The binder covers a largely helical face of its target, a Myb/SANT-like domain-containing protein from the plant order Lamiales, possibly shown here as just one domain. Nonpolar side chains run along this face, with charged residues and short stretches of loop around them.

Target sequence: MMRSSTARNKTKSTRRSWSYEEELVLVSALKELVVRGWKSDKGFMIGYQNFLEQLMIQAIPGTDIRAEPDINSKVHVWKKHHSSLATMLTRSGFGWNDTSNTIIVDDDQVWDNYVKTDINARTMRYKSWPLYNDWCEVFGKD

Starting binder sequence: SEEEEEEEEQQELHSYHNKILELIRSVGLPEEERASIREIVEELQSHPNPKIQRLLEAALRLMKVLENLRQAEQ

Predicted starting complex, target first:
């Protein structure tokens, strides 16, 4: 019998695991929207997630990605990650490793102090962010 | 371990990120500016890792989608 768990009630509503292929297509499609003028100082044009869904289906035949909740959720998470990384990189004690696409932090105290001001960042210290420069192109004027 | 192999595979995929972006950015460039694109496609098509080949295939499909969209908006 399958193990019953209350933790399973969040699987469909909160998170889908995205492959690098899927992320590459999504971030590239977002860059296209910026080039096409679908982004203003108030954000992307209403309905842009449905446009992105159509692009995803064409680029990855058979994908199960949908505008809601998948694309909407992913873009929201990406905006948060970009905002945290961009803010960190303006502060003394932070740097960027271009080879590994990771943040460099001078010491644990610098990190602990930053996380007090940005709780979204608490899990970001040791991860690679290969899309950061792409996010700067997409979200950099937000 | 499985987790180490997954991380190494992701790092390999990420190492091609800039080359794939170069392919996608080539949409709309004149032919004389595309010599490096042919070399990138040849390298990735012959790559022994099938995930790299699928990444290239998705990029090529996206490039065609972008070409069609830009043509339709003229």
């Amino acid at each position: 019998m399958m193990r019953s768990s209350t933790a399973r009630n969040k699987t469909k509503s909160t998170r889908r695991s995205w492959s690098y292929e899927e992320e590459l297509v999504l971030v590239s499609a977002l860059k296209e929207l910026v080039v096409r003028g679908w982004k203003s100082d108030k954000g992307f044009m209403i309905g842009y997630q449905n446009f992105l869904e159509q692009l995803m289906i064409q680029a990855i035949p058979g994908t199960d990605i949908r505008a809601e909740p998948d694309i909407n959720s992913k873009v929201h998470v990406w905006k948060k990650h970009h905002s945290s990384l961009a803010t960190m990189l303006t502060r003394s004690g932070f740097g960027w490793n271009d080879t590994s696409n990771t943040i460099i932090v001078d010491d644990d105290q610098v990190w602990d102090n930053y996380v007090k001001t940005d709780i979204n960042a608490r899990t970001m210290r040791y991860k690679s962010w290969p899309l950061y420069n792409d996010w700067c192109e997409v979200f950099g004027k937000d | 371990s499985e987790e180490e192999e997954e991380e190494e595979e992701q790092q390999e995929l990420h190492s091609y990120h800039n080359k794939i972006l170069e392919l996608i950015r080539s949409v709309g460039l004149p032919e004389e500016e595309r010599a490096s694109i042919r070399e990138i496609v040849e390298e990735l098509q012959s790559h022994p890792n099938p995930k790299i080949q699928r990444l290239l295939e998705a990029a090529l499909r996206l490039m065609k989608v972008l070409e069609n969209l830009r043509q339709a908006e003229q």

The starting design is a 74-residue minibinder that meets the target with its first and third helices. Helix 1 lies against target Tyr20, Leu24 and Pro130, while helix 3 runs from target Glu21 past Val25 and Ala59 to Glu32 and Arg36.

All structures and effects here come from computer prediction, and none has been measured. Each mutant is made from the best design so far, the current lead, and compared with it. Mutations always refer to the binder.

## Mutant 1

Q: What does Ile24Gln + Arg70Lys do, with one mutation in each contacting helix?

A: Computed binding goes down sharply. Binder Ile24 packs against target Leu24 and Ser28, whereas glutamine offers only a hydrogen bond to Ser28. In helix 3, lysine gives up Arg70's salt bridge to target Glu32 and merely grazes target Arg36. Either loss could be responsible, and the starting design remains the lead.

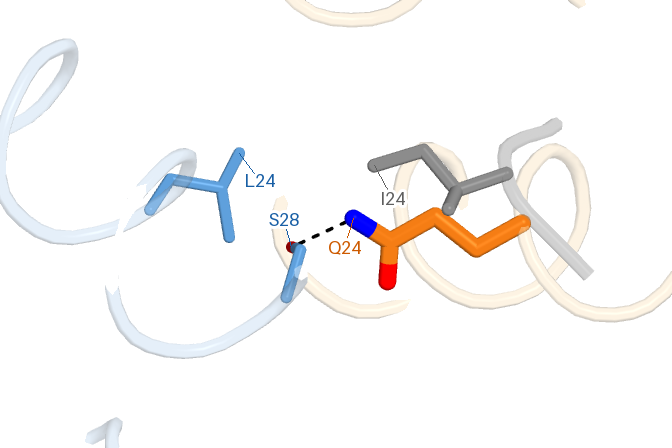
Ile24Gln beside target Leu24 and Ser28, with the old side chain in gray, the new one in orange and target residues in blue. Each close-up shows one of several predicted models, with close polar atoms joined by dashes; the text goes by what most predictions agree on, which may be fewer bonds.

## Mutant 2

Q: How does Leu21Glu + Ala58Lys fare, adding a charge to each helix?

A: Computed binding holds about level, so neither mutation is kept. Binder Leu21 hardly reaches the target. Glutamate there forms a salt bridge with target Lys31 but sits near the like charge of target Asp134, effects that may cancel. Lys58 rests on target Glu21 as alanine does, while binder Ile24 and Leu55 lose some packing.

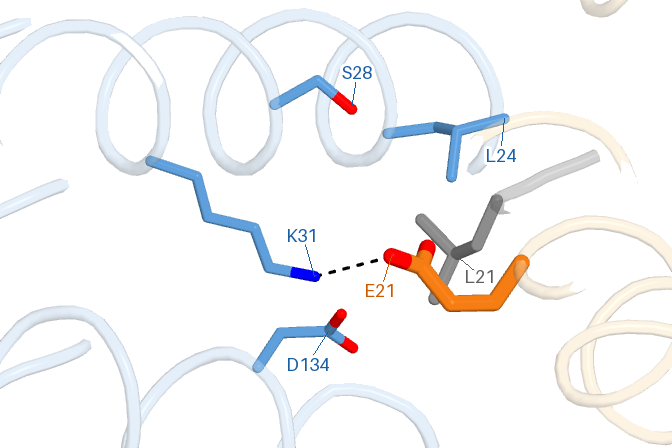
Leu21Glu with target Leu24, Ser28, Lys31 and Asp134.

## Mutant 3

Q: What follows from His14Phe + Arg61Tyr, in helices 1 and 3?

A: There is a large drop in computed binding. Phe14 keeps histidine's contact with target Pro130 and reaches Ser128, but leaves Tyr20. Tyr61 still lies on target Ala59 and Pro61, without arginine's hydrogen bond to the Ala59 backbone. Binder Arg70 also loses its salt bridge, so the cause is hard to place. The lead is unchanged.

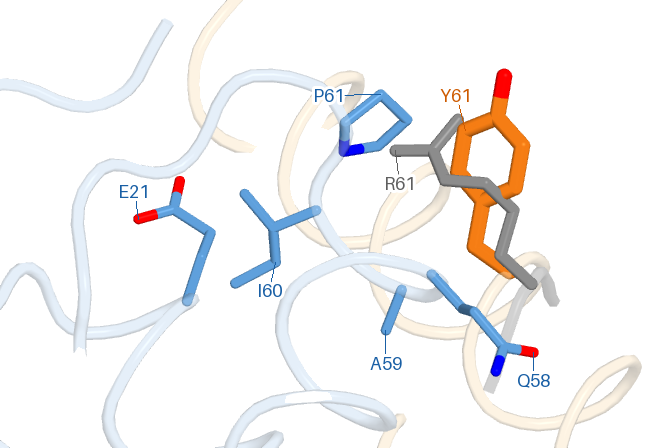
Arg61Tyr among target Glu21, Gln58, Ala59, Ile60 and Pro61.

## Mutant 4

Q: And His14Tyr + Arg61Gly, at the same positions?

A: Computed binding goes up, and this becomes the current lead. Tyr14 spans target Tyr20, Ser128 and Pro130, plausibly because a broad ring suits aromatic and proline surfaces. Gly61 only brushes target Ala59, so arginine's hydrogen bond is evidently dispensable here. Nearby, binder Arg54 gains a salt bridge to target Glu21 and binder Ala58 meets target Ile60. Removing bulk may let helix 3 settle differently, though neither mutation can take sole credit.

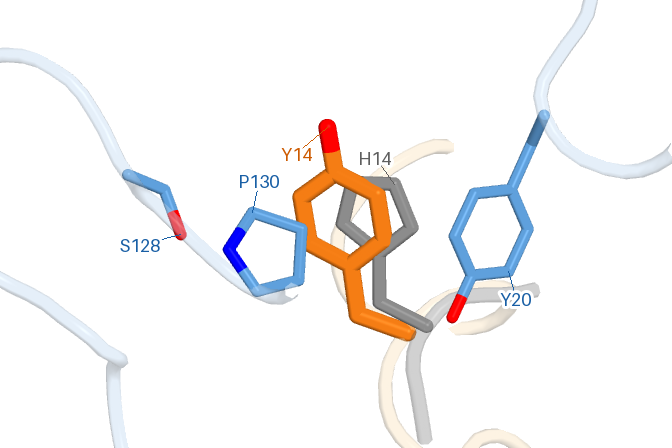
His14Tyr with target Tyr20, Ser128 and Pro130.

## Mutant 5

Q: What happens with Ile24Val + Gly61Lys, which shortens one side chain and adds another?

A: Computed binding goes down, and the mutant is set aside. Valine barely reaches target Ser28, where isoleucine packs. Lys61 leans on target Ala59, but binder Ala58 parts from target Ile60, as might happen if a long neighbour holds the helix away. Contacts gained elsewhere, including a hydrogen bond from binder Tyr14 to target Glu23, apparently do not compensate.

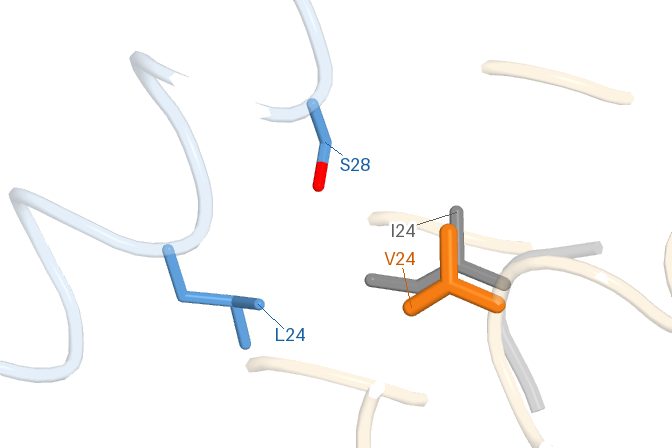
Ile24Val next to target Leu24 and Ser28.

## Mutant 6

Q: How does the lead respond to Tyr14Asp + Leu66Lys?

A: Its computed binding falls steeply, so both mutations are dropped. Of tyrosine's partners on the target, Asp14 keeps Pro130 and loses Tyr20 and Ser128. Lys66 preserves leucine's packing on target Glu32 and adds a salt bridge. The likelier culprit is the small, charged aspartate, which covers a largely nonpolar patch poorly.

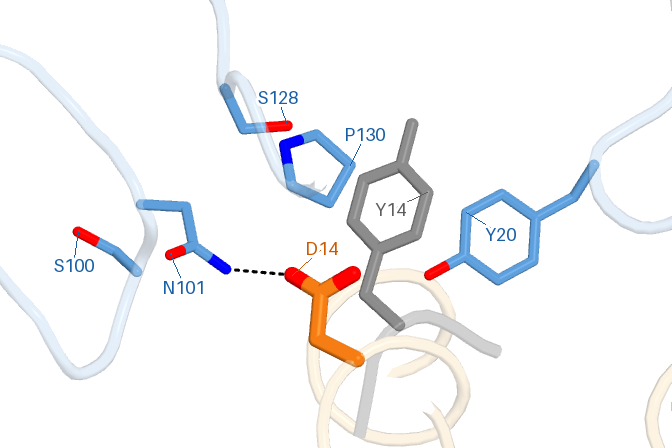
Tyr14Asp with target Tyr20, Ser100, Asn101, Ser128 and Pro130.

## Mutant 7

Q: What about Gln11Arg + Glu73Leu, in helix 1 and at the end of helix 3?

A: Computed binding goes down a long way, leaving the lead in place. Gln11 only skims target Ser100 and Ser128, and arginine finds no stable partner. Leu73 touches target Arg36 but cannot pair with its charge as glutamate does. That missing salt bridge is a plausible cause, although binder Tyr14 also slips off target Ser128.

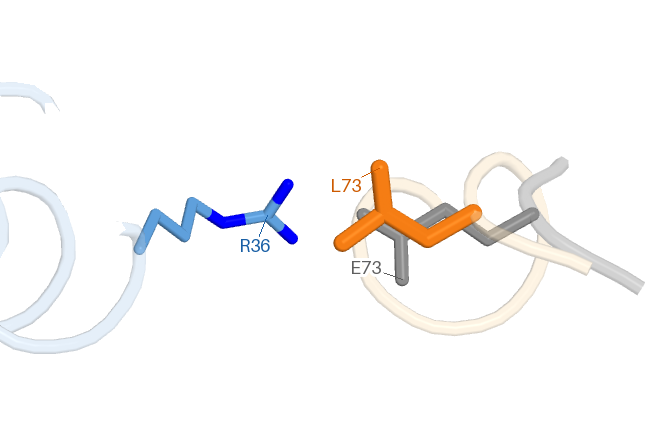
Glu73Leu facing target Arg36.

## Mutant 8

Q: What comes of Tyr16His + Ile24Val, both in helix 1?

A: The result is far lower computed binding, and neither is kept. Position 16 has no lasting target contact with either side chain, and Val24 again loosens the contact with target Ser28. Binder Arg25 even gains a salt bridge to target Glu137. These contacts do not explain so large a fall.

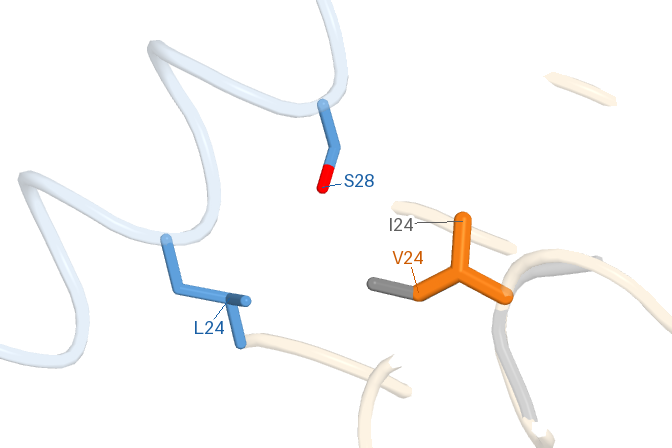
Ile24Val alongside target Leu24 and Ser28.

## Mutant 9

Q: What does Ile20Phe + Leu62Phe do, putting a ring in each helix?

A: Computed binding goes up, and both mutations pass into the new lead. Phe20 keeps isoleucine's contact with target Leu24 and extends to Val25. Binder Leu62 touches target Val25 and Leu55, whereas Phe62 covers Val25, Ser28, Ala29 and Ala59. These small target side chains probably leave room for large, flat rings. The pair gains even though binder His17 loses its hydrogen bond and packing with target Tyr20.

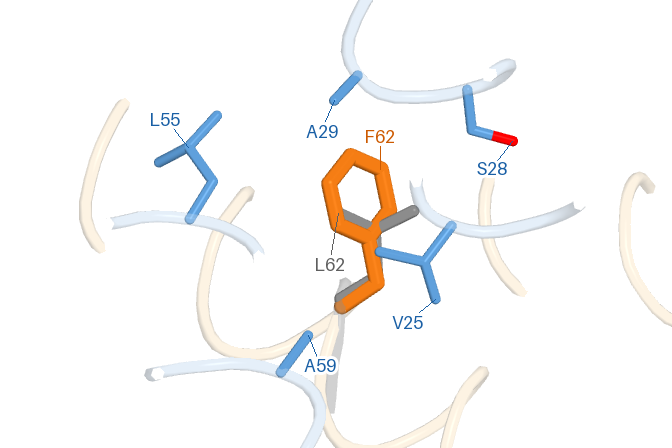
Leu62Phe with target Val25, Ser28, Ala29, Leu55 and Ala59.

## Mutant 10

Q: How does Tyr14Phe + Leu69Lys turn out, removing a hydroxyl and adding a charge?

A: Computed binding drops heavily, and the lead stands. Phe14 holds target Tyr20 and Pro130 but loses Ser128. Binder Leu69 lies against target Arg36, while lysine moves to target Trp38 and Phe51. A positive charge among aromatic rings and near an arginine may be costly, but the missing hydroxyl could matter too.

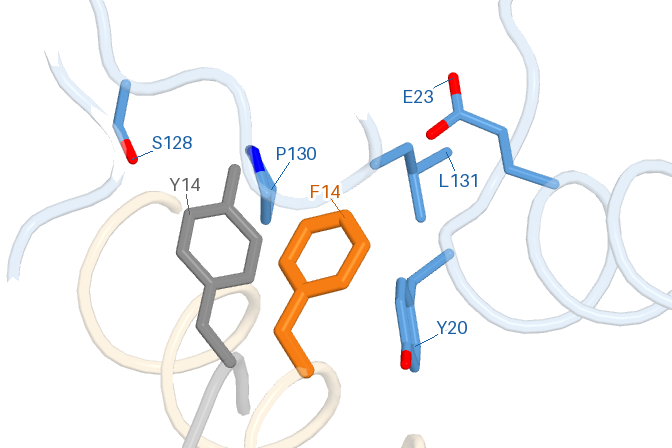
Tyr14Phe with target Tyr20, Glu23, Ser128, Pro130 and Leu131.

## Mutant 11

Q: What is the effect of Val27Ala + Phe62Leu, in a loop and in helix 3?

A: Computed binding goes down, so the lead keeps both residues. Neither valine nor alanine at 27 makes steady contact with the target. Leu62 returns to target Val25 and Leu55, giving up Ser28, Ala29 and Ala59, and binder Phe20 loses target Val25. Thinner central packing is a reasonable explanation, though an indirect effect of the loop mutation remains possible.

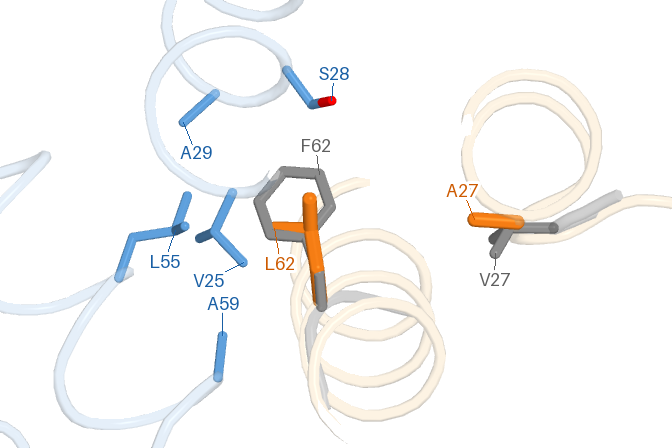
The Phe62Leu + Val27Ala mutant, with target Val25, Ser28, Ala29, Leu55 and Ala59.

## Mutant 12

Q: Where does Leu21Val + Arg70Tyr leave the design?

A: Computed binding is essentially unchanged, and the mutant is not adopted. Binder Leu21 only grazes the target, and valine falls out of reach. In this lead Arg70 just brushes target Arg36, and tyrosine makes similarly faint contact with Glu32 and Arg36. Both positions seem peripheral here.

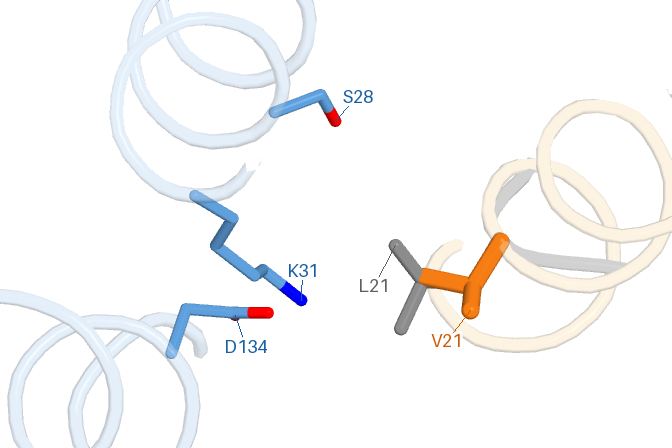
Leu21Val near target Ser28, Lys31 and Asp134.

## Mutant 13

Q: What happens under Tyr14Val + Gly61Trp, with less bulk in helix 1 and more in helix 3?

A: Computed binding plunges, and the mutant is discarded. The prediction cannot place this binder reliably, so its contacts are unknown. Valine may be too short to cover target Tyr20, Ser128 and Pro130 as tyrosine does, and tryptophan may crowd target Gln58 and Ala59, which glycine scarcely touches.

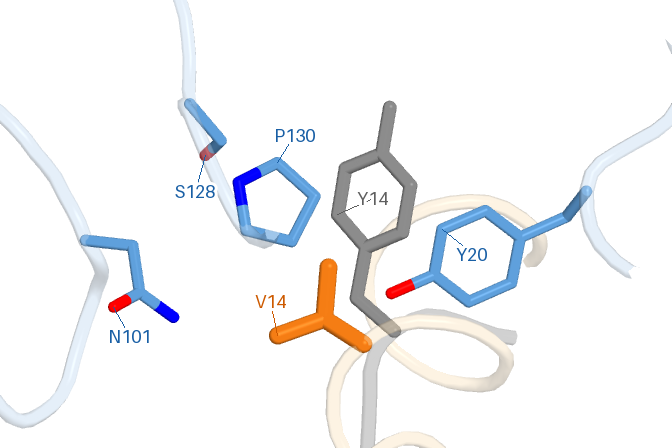
Tyr14Val laid onto the earlier design's pose, with target Tyr20, Asn101, Ser128 and Pro130.

## Mutant 14

Q: How does Phe62Leu + Val65Phe fare, moving a ring one turn along helix 3?

A: Computed binding stays about the same, as does the choice of lead. Leu62 again retreats to target Val25 and Leu55. Phe65 keeps valine's contacts with target Leu55 and Gln58, and trades Ala59 for Phe51. Since Phe62Leu accompanies a decline in mutant 11, the new ring may be making up for the old one.

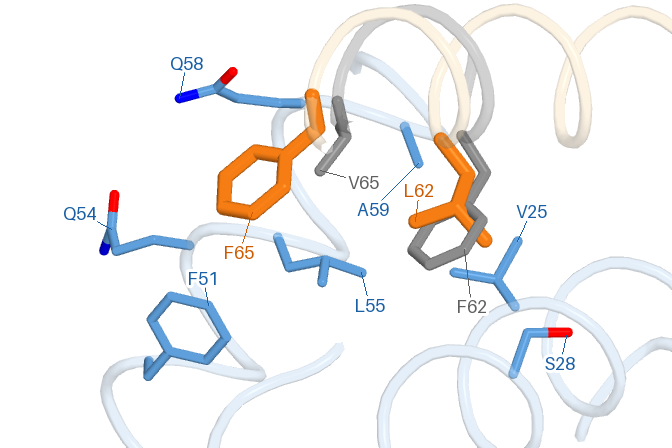
Phe62Leu + Val65Phe with target Val25, Ser28, Phe51, Gln54, Leu55, Gln58 and Ala59.

## Mutant 15

Q: What does His17Phe + Val65Ile bring, making each helix more hydrophobic?

A: It sends computed binding far down and is not kept. Phe17 still touches target Leu24 but cannot make histidine's hydrogen bond to Asp134. Ile65 leaves target Leu55, Gln58 and Ala59 for Phe51. The whole binder shifts, carrying its Tyr14 away from target Tyr20, Ser128 and Pro130. The lost hydrogen bond may have helped hold helix 1 in register.

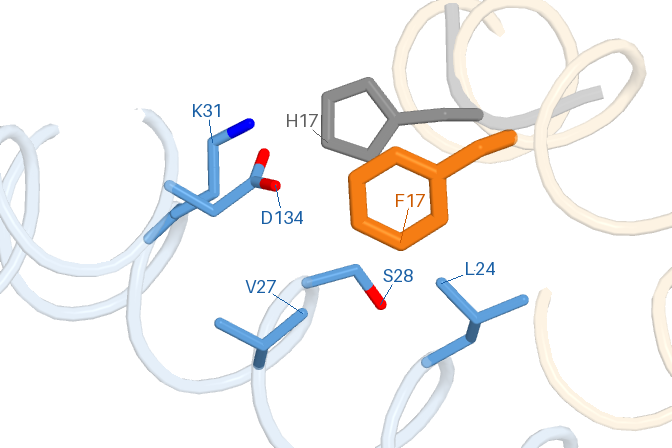
His17Phe, with the old binder laid onto the new pose, beside target Leu24, Val27, Ser28, Lys31 and Asp134.

## Mutant 16

Q: What results from Ala58Ile + Glu73Tyr, both in helix 3?

A: Computed binding goes down substantially, and the lead is retained. Ile58 touches target Glu21 and Ile60 just as alanine does, while Tyr73 exchanges the salt bridge to target Arg36 for a glancing contact. The binder shifts, and its Tyr14, Phe20 and Leu55 each lose packing. The lost charge pair, the added bulk or both could be responsible.

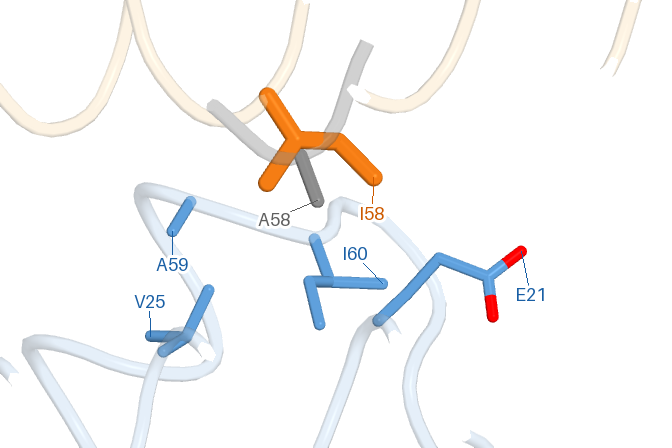
Ala58Ile with target Glu21, Val25, Ala59 and Ile60.

## What this target wants

The best design overall is mutant 9, carrying His14Tyr + Ile20Phe + Arg61Gly + Leu62Phe. Its computed binding is above that of the starting design, and its interface is predicted with confidence.

Final binder sequence: SEEEEEEEEQQELYSYHNKFLELIRSVGLPEEERASIREIVEELQSHPNPKIQRLLEAALGFMKVLENLRQAEQ

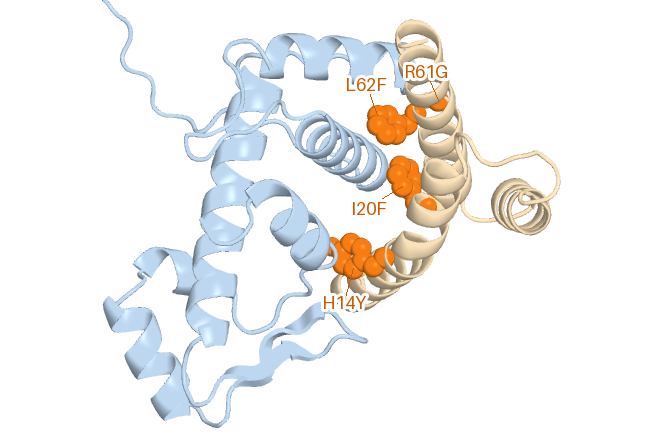
The final complex, with the target in pale blue, the binder in pale orange and side chains that differ from the start as orange spheres.

Because mutations come in pairs, preferences at single positions are inferences. The predictions favor a nonpolar centre, with binder Phe20 over target Leu24 and Val25, and Phe62 over target Val25, Ser28, Ala29 and Ala59. A ring at binder position 65 may substitute for the one at 62. They also favor tyrosine at binder position 14, against target Tyr20, Ser128 and Pro130, and glycine at 61.

Around this centre, the favored design pairs binder His17 with target Asp134, binder Arg54 with target Glu21, and binder Glu73 with target Arg36. Binder positions 21 and 70 look more tolerant in some combinations.

The predictions argue against replacing binder Tyr14, His17 or Glu73, putting valine or glutamine at 24, putting lysine at 69, or restoring bulk at 61. They also give little reason to trade packing for an extra salt bridge, since mutants that make that trade show no gain in computed binding.